Q: What are the target and the starting design?

A: The target is a HicB family antitoxin from a type II toxin-antitoxin system of Blautia producta, and the design is a 72-residue minibinder. All structures and binding outcomes here are predictions, with no experimental measurements behind them.

Q: Here is the target sequence: MENIYVVIDILSNEEEIYSLDRQITLRGVFSSLENAKNALESLVDAALEKYSDAGHFSVAEPGREGVVYQEIYGYEMFHGDISIYSIPLDKITDFLVEHALYIE

And here is the starting binder: GMEKINEIASILRKHAKDNAEYAEMIIARLPYLSDESINILLSASRNLEANYDSMPEKKIEHFFKGVYLYVQ

Computed backbone of the complex, before any changes:
């Protein structure tokens, strides 16, 4: 059985806590976890490079089903959650990327 | 609980280096965080400890700044 690795980036504004106003971006699909991690790190480094008060950290035990690697990053008023999902190829999954009570 | 907070604080202080001011600001906020946030920070702190010897100084700085922004 072959797994693919999907990088999903959720960027939100801390001033809009009750809003569905956030960017959910599919950043890429990768054939290996290492390739996905390298891409994720490159994306975070690029996002933070121009901000002096910015940072990120990795989470060793992500709490979301399907996620095998996760980073939290931040700059200015924005907070990012960028995660790698391990997905079996050609199979239906029920991994929840985002939970919303309503859609605008 | 308090045991998780003490573990986070111990790891952060041990590995702060030039980031001691950030470490203390983070530690001061820990008692006010949710259980979920404490679990995230415990996992992140253990990961810092596990990878510390191979981390460039820039990445260590980003860790402390990132956690500070997260708890603020």
């Amino acid at each position: 059985m072959e797994n693919i690795y999907v990088v999903i980036d959720i960027l939100s504004n801390e001033e809009e806590i009750y809003s569905l106003d956030r960017q959910i971006t599919l950043r890429g699909v990768f054939s290996s976890l290492e390739n996905a991690k390298n891409a994720l790190e490159s994306l975070v480094d690029a996002a933070l490079e121009k901000y002096s008060d910015a940072g990120h950290f990795s989470v060793a035990e992500p709490g979301r089903e399907g996620v095998v690697y996760q980073e939290i990053y931040g700059y200015e008023m924005f907070h990012g959650d960028i995660s790698i999902y391990s997905i079996p190829l050609d199979k239906i999954t029920d991994f929840l990327v985002e939970h919303a009570l309503y859609i605008e | 609980g308090m045991e998780k907070i003490n573990e986070i604080a111990s790891i952060l202080r041990k590995h702060a280096k030039d980031n001691a001011e950030y470490a203390e600001m983070i530690i001061a906020r820990l008692p006010y965080l949710s259980d979920e946030s404490i679990n995230i920070l415990l996992s992140a702190s253990r990961n810092l400890e596990a990878n510390y010897d191979s981390m460039p100084e820039k990445k260590i700085e980003h860790f402390f700044k990132g956690v500070y922004l997260y708890v603020q």

How do they sit together?

A: The binder's third and fourth helices lie against a target strand running from Gly55 to Val59. Binder Leu41, Ala44, Phe63, Val67 and Tyr70 surround target Phe57. Binder Ser43 hydrogen-bonds to the backbone of target Ala60 and Glu61, and binder His62 makes a backbone-to-backbone hydrogen bond with target His56. Each candidate is compared with the parent, the best design so far.

Q: Following Leu41Asn + Ala44Leu + Asn47Lys, how does the candidate compare with the parent?

A: It is predicted to bind far worse, with no reliable placement on the target. In the parent, Leu41 and Ala44 touch target Phe57, while Asn47 hydrogen-bonds to target Ser58 and rests on Ala60. Added polarity or bulk beside the ring could be responsible, but the three replacements cannot be separated.

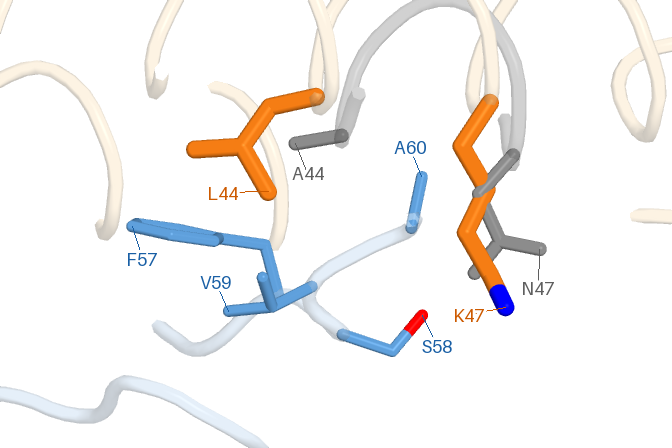
Asn47Lys and Ala44Leu are shown near target Phe57 to Ala60, with old side chains gray, new ones orange and target residues blue. In every panel, a dashed line is a polar contact in that particular model; the discussion ignores those that don't recur across predictions.

Q: Would Asn47Ser improve, impair or maintain binding?

A: It is expected to maintain binding, and the parent stays. The shorter serine only grazes target Ser58, giving up the hydrogen bond and the contact with Ala60. Those interactions apparently contribute little.

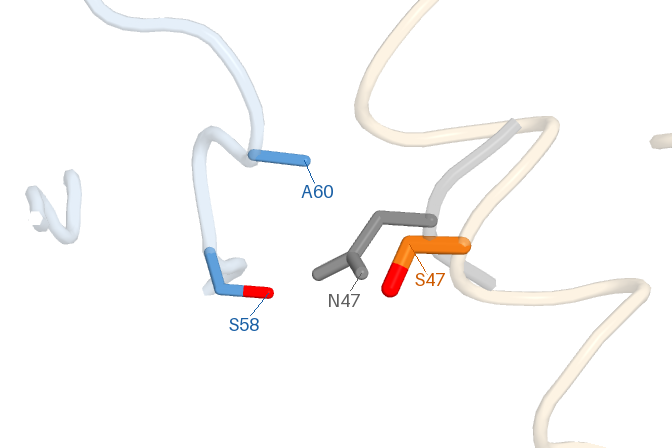
Asn47Ser is shown with target Ser58 and Ala60.

Q: What happens to affinity with Tyr70Asp?

A: Predicted affinity falls, and the binding geometry becomes uncertain. Tyr70 lies against target Phe57, and a short, charged aspartate is probably a poor substitute for a ring at this hydrophobic spot.

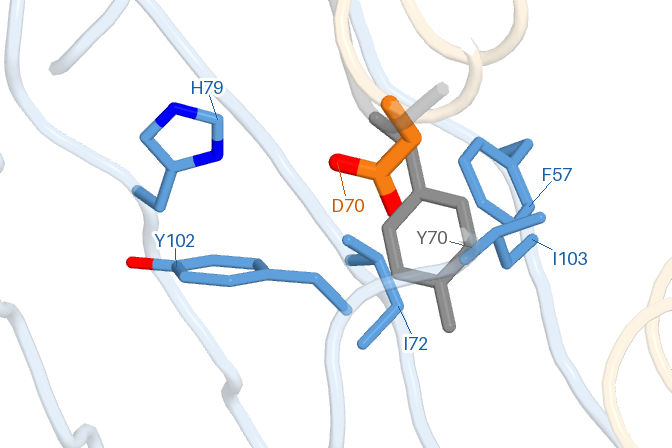
Tyr70Asp is shown with target Phe57, Ile72 and His79.

Q: Does Val67Met strengthen binding?

A: No, predicted binding stays about the same, so the parent is retained. Methionine touches target Phe57 just as valine does, which suggests room for a longer, flexible nonpolar side chain.

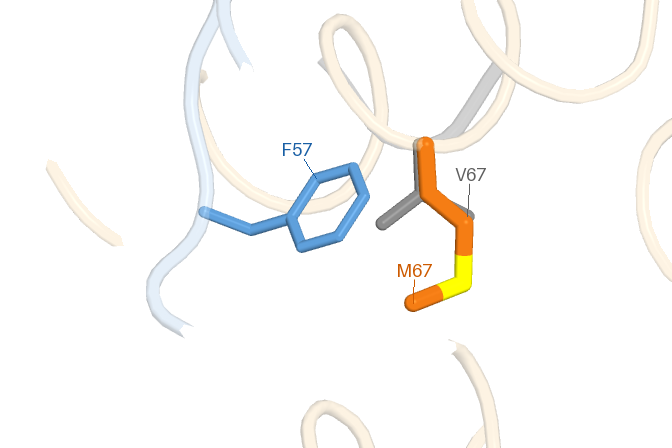
Val67Met is shown with target Phe57.

Q: How does Ala44Met compare with the parent?

A: It is predicted to bind far worse, and no dependable complex emerges. Ala44 presents only a methyl group to target Phe57, so a larger side chain probably holds the helix away. Crowding could also explain the earlier candidate containing Ala44Leu.

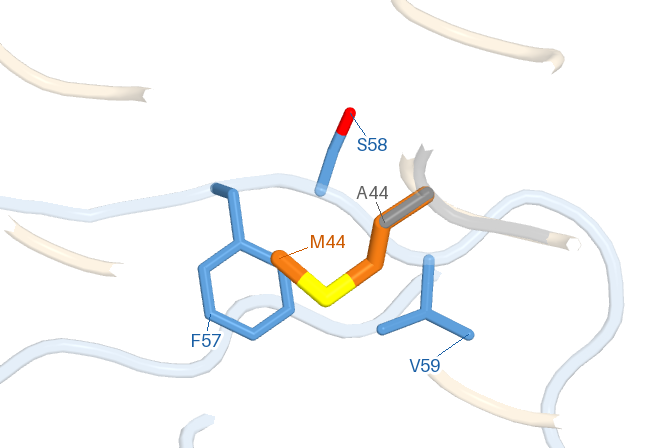
Ala44Met is overlaid on the parent's pose beside target Phe57, Ser58 and Val59.

Q: What is the estimate for Lys65Glu?

A: It is predicted to maintain binding and is not carried forward. Lysine's hydrogen bond to the backbone of target Ser52 gives way to glancing contacts with Ser52, Ala54 and Gly55, while binder His62 gains a hydrogen bond to target His56. Neither the lysine's bond nor its positive charge seems essential.

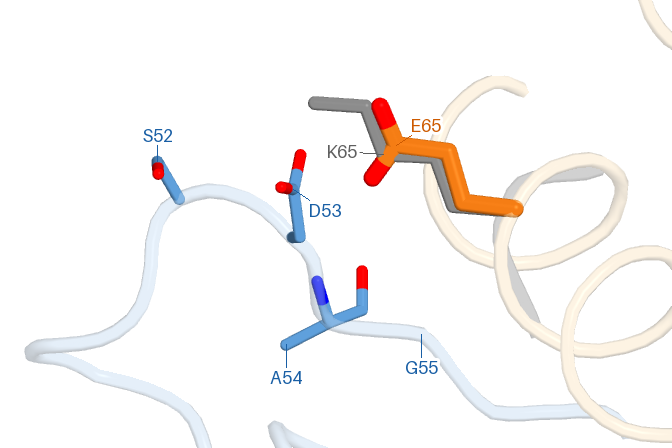
Lys65Glu is shown with target Ser52 to Gly55.

Q: What happens to affinity when His62Leu is introduced?

A: Predicted affinity rises, and this candidate becomes the parent. Like histidine, leucine rests on target Gly55 and His56 and keeps the backbone hydrogen bond to His56. The unchanged contacts do not explain the gain, though leucine may be easier to bury and generally favors a helix.

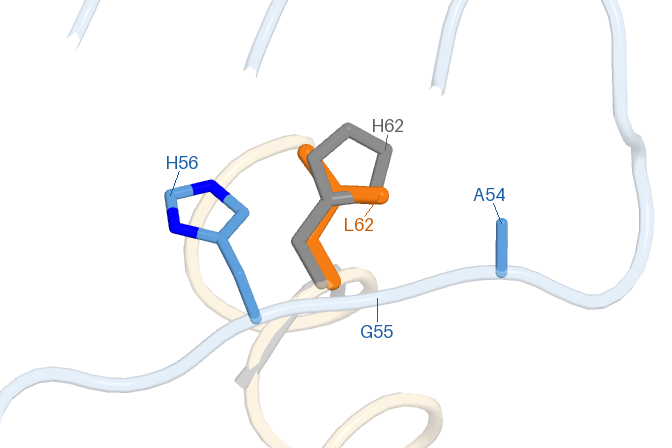
His62Leu is shown with target Ala54, Gly55 and His56.

Q: Does Leu69Phe strengthen binding?

A: No, predicted binding gets weaker. Leucine sits against target Ala54 and Gly74. Phenylalanine keeps both and reaches Asp53 and Tyr75, while binder Lys65 picks up target Ala54. The extra contacts bring no benefit, perhaps because a rigid ring fits here less comfortably.

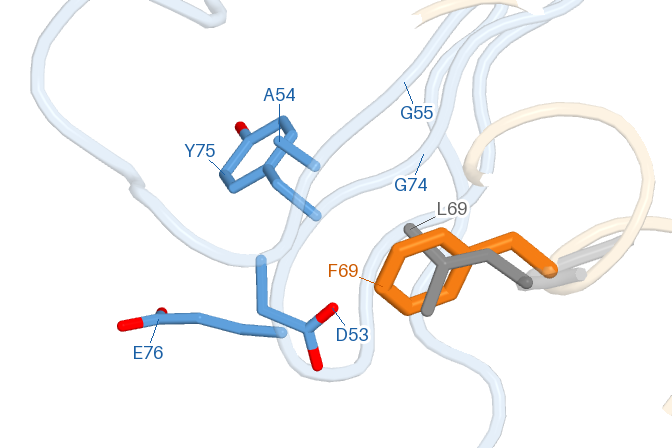
Leu69Phe is shown with target Asp53 to Gly55 and Gly74 to Glu76.

Q: How does Leu69Glu compare with the parent?

A: It is predicted to bind worse, without a well-defined position on the target. Target Ala54 and Gly74 offer nothing to balance a carboxylate. Together with the phenylalanine result, this suggests a preference for a medium-sized aliphatic side chain.

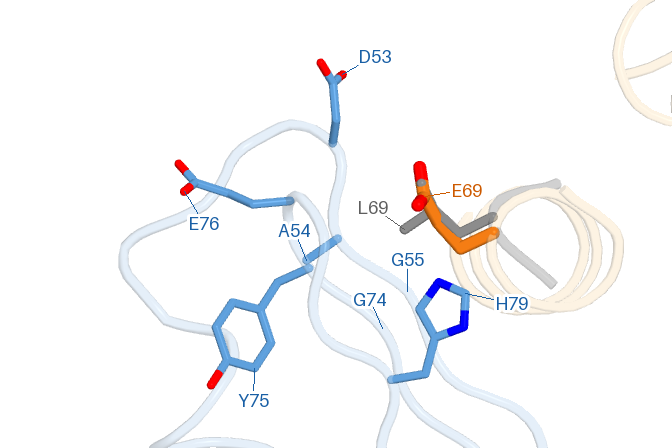
Leu69Glu is shown with target Asp53 to Gly55 and Gly74 to Glu76.

Q: Would Leu62Glu + Lys65Ala + Leu69Thr improve, impair or maintain binding?

A: It is expected to impair binding severely, and the modelled placement is unreliable. The leucines covering target Gly55, His56, Ala54 and Gly74 become charged or polar, and the side chain bonded to target Ser52 is removed. Lost hydrophobic cover is a plausible cause, though no single replacement can be blamed.

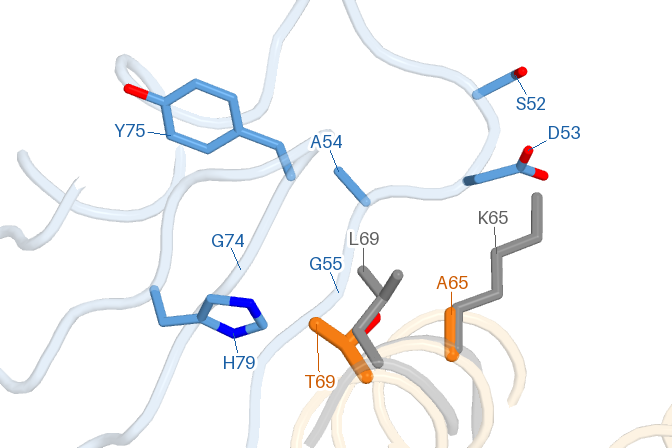
Leu69Thr and Lys65Ala are shown with target Ser52 to Gly55, Gly74 and Tyr75.

Q: What does Leu41Tyr do to affinity?

A: Predicted affinity falls sharply, leaving no trustworthy bound arrangement. Leu41 is part of the wall around target Phe57. Tyrosine's bulkier ring and hydroxyl may disrupt that wall or the packing between the binder's own helices.

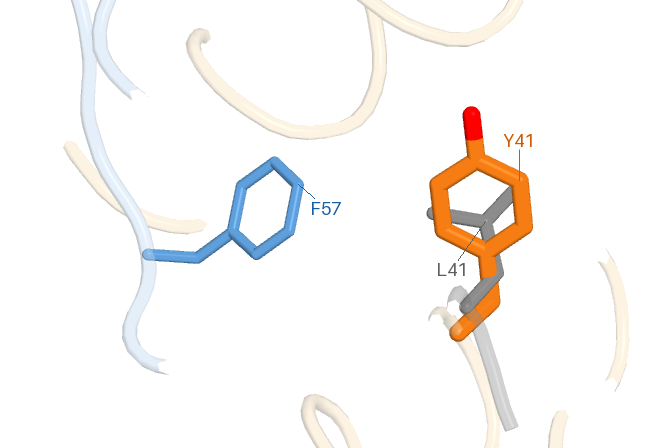
Leu41Tyr is shown with target Phe57.

Q: Does Val67Pro strengthen binding?

A: No, predicted binding gets much weaker, and the candidate cannot be placed with confidence. Valine touches target Phe57 from the fourth helix. Proline lacks the backbone NH that a helix needs, so it probably distorts a segment carrying several interface residues.

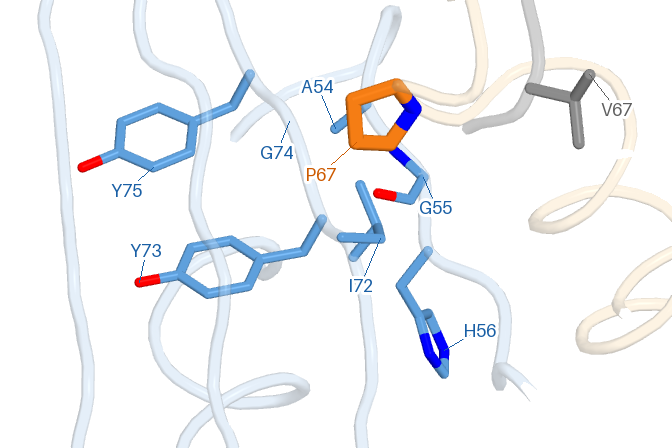
Val67Pro is overlaid on the parent's pose near target Ala54 to His56 and Ile72 to Tyr75.

Q: Following Ile40Leu + Leu41Phe + Lys59Phe, how does the binder compare?

A: It is predicted to bind far worse, with its placement unresolved. In the parent, Ile40 and Leu41 contact target Phe57, and Lys59 forms a salt bridge with target Asp45. Phenylalanine at 59 cannot make that bridge, and a ring at 41 recalls Leu41Tyr, but their separate effects are unknown.

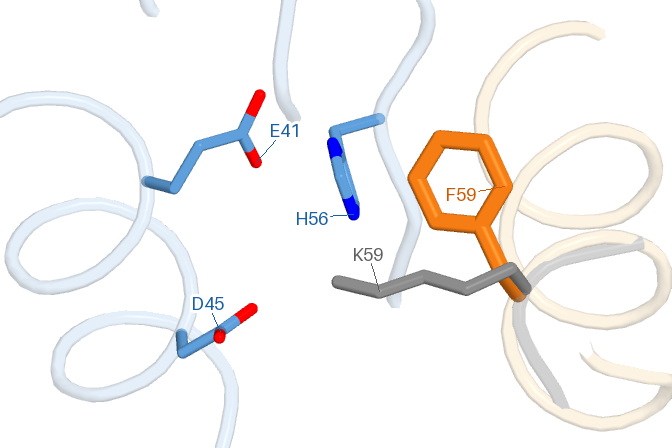
Lys59Phe is overlaid on the parent's pose near target Glu41, Asp45 and His56.

Q: What is the estimate for Arg46Lys + Lys59Arg + Leu62Phe?

A: It is predicted to impair binding, and no clear binding mode emerges. Arg46 has no lasting target contact, and arginine at 59 keeps the charge that pairs with target Asp45. Suspicion therefore falls on the ring replacing leucine against target Gly55 and His56, though this is only an inference.

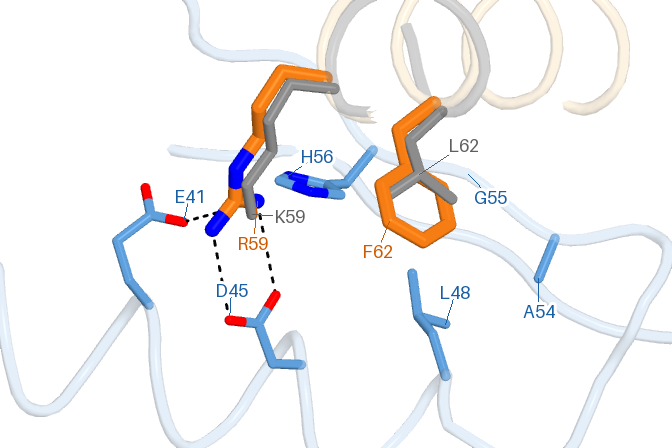
Leu62Phe and Lys59Arg are shown with target Glu41, Asp45, Gly55 and His56.

Q: What happens to affinity with Leu62Phe + Phe63Trp + Gly66Arg?

A: Predicted affinity falls steeply, and the complex is poorly defined. In the parent, Leu62 lies on target Gly55 and His56, Phe63 meets target Phe57, and Gly66 skims all three. Enlarging them together probably overfills the space where the helix approaches the strand.

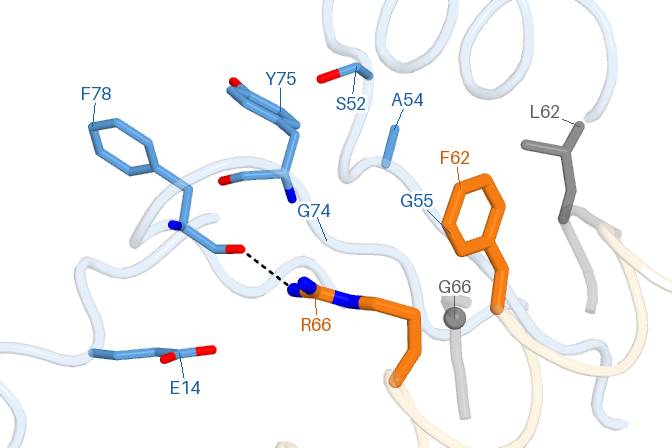
Gly66Arg and Leu62Phe are shown with target Ser52, Ala54, Gly55, Gly74 and Tyr75.

Q: Does Lys65Leu strengthen binding?

A: No, predicted binding gets weaker. Leucine loses the hydrogen bond to target Ser52 and merely brushes Asp53, Ala54 and Gly55. Glutamate also loses that bond, without a penalty in the earlier parent, so this position may simply prefer a polar side chain.

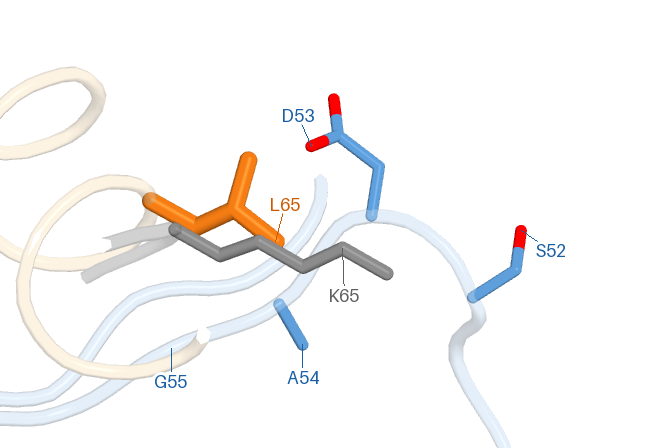
Lys65Leu is shown with target Ser52 to Gly55.

Q: How does Ile40Leu + Lys59Arg + Val67Leu compare with the parent?

A: It is predicted to bind better and becomes the new parent. Leu40 keeps isoleucine's contact with target Phe57 and adds Val59 and Ile72. Arg59 bridges to target Glu41 as well as Asp45, and Leu67 stays on target Phe57.

Elsewhere, binder Ser43 gains a backbone-to-backbone hydrogen bond with target Ala60, binder Asn47 reaches target Val59, and binder Tyr70 loses contact with target Ile72. Broader packing and extra charge pairing could both help, but the credit belongs to the set. Ile40Leu and Lys59Arg each appear in a losing candidate too, so a group's result need not hold for every member.

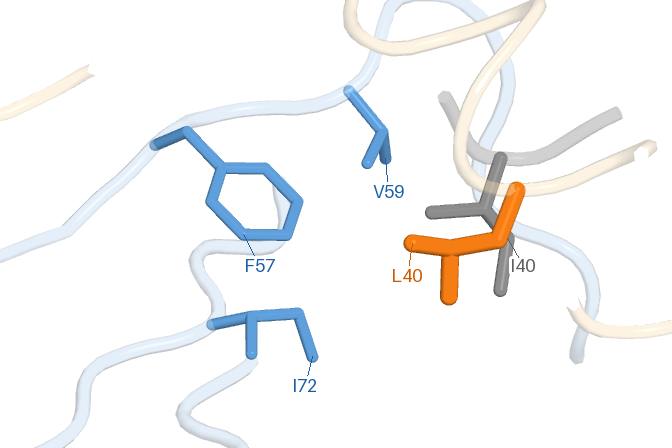
Ile40Leu is shown with target Phe57, Val59 and Ile72.

Q: Would Asn47Tyr improve, impair or maintain binding?

A: It is predicted to improve binding greatly, and this candidate takes over as parent. Asparagine hydrogen-bonds to the side chain and backbone of target Ser58 and touches Val59 and Ala60. Tyrosine gives up those bonds and lies against all three residues, while binder Arg59 gains a salt bridge with target Glu71. Since serine here makes little difference, broad coverage of the strand seems to matter more than hydrogen bonding.

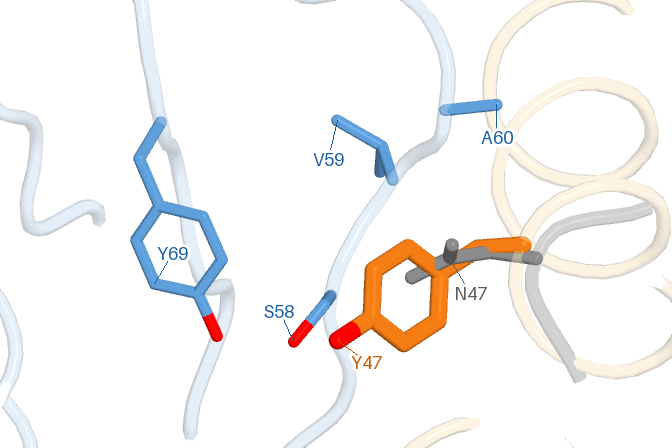
Asn47Tyr is shown with target Ser58, Val59, Ala60 and Tyr69.

Q: What happens to affinity with Met2Glu + Arg29Tyr + Leu67Ala?

A: Predicted affinity falls, so the parent stands. Binder positions 2 and 29 have no persistent target contact before or after, and Ala67 still touches target Phe57. The smaller side chain may cover that ring less fully, but effects of the other two replacements on the fold cannot be excluded.

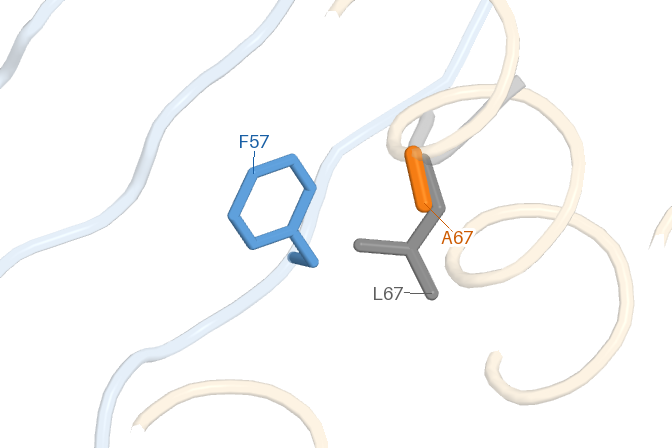
Leu67Ala is shown with target Phe57.

Q: Which design is best overall?

A: The one carrying Ile40Leu + Asn47Tyr + Lys59Arg + His62Leu + Val67Leu. It is predicted to bind far better than the starting design, with a confidently modelled interface.

Its sequence is: GMEKINEIASILRKHAKDNAEYAEMIIARLPYLSDESINLLLSASRYLEANYDSMPEKRIELFFKGLYLYVQ

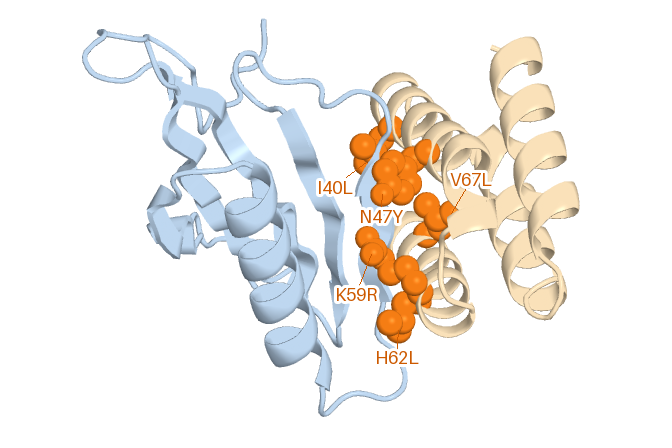
The final complex is shown with the target pale blue, the binder pale orange and the side chains that differ from the start as orange spheres.

Q: What does this target want from a binder?

A: The predictions favor a close, nonpolar fit around target Phe57. That means a small alanine at binder position 44, phenylalanine at 63, a medium or long nonpolar side chain at 67 and an aromatic at 70, with leucine retained at 41. Along the strand, they favor Leu62 on target Gly55 and His56, Leu40 on target Val59 and especially Tyr47 across target Ser58 to Ala60. Binder Leu69 suits target Ala54 and Gly74.

Polar contacts complete the modelled interface. Binder Ser43 bonds to the backbone of target Ala60 and Glu61, and binder Arg59 pairs with target Glu41 and Glu71, also touching His56 and hydrogen-bonding to Ser58. Position 65 appears best kept polar.

The predictions disfavor extra bulk at 44, rings at 41 or 69, acidic side chains at 69 or 70, leucine at 65 and proline at 67. Enlarging 62, 63 and 66 also looks risky, though that evidence comes only from combined replacements.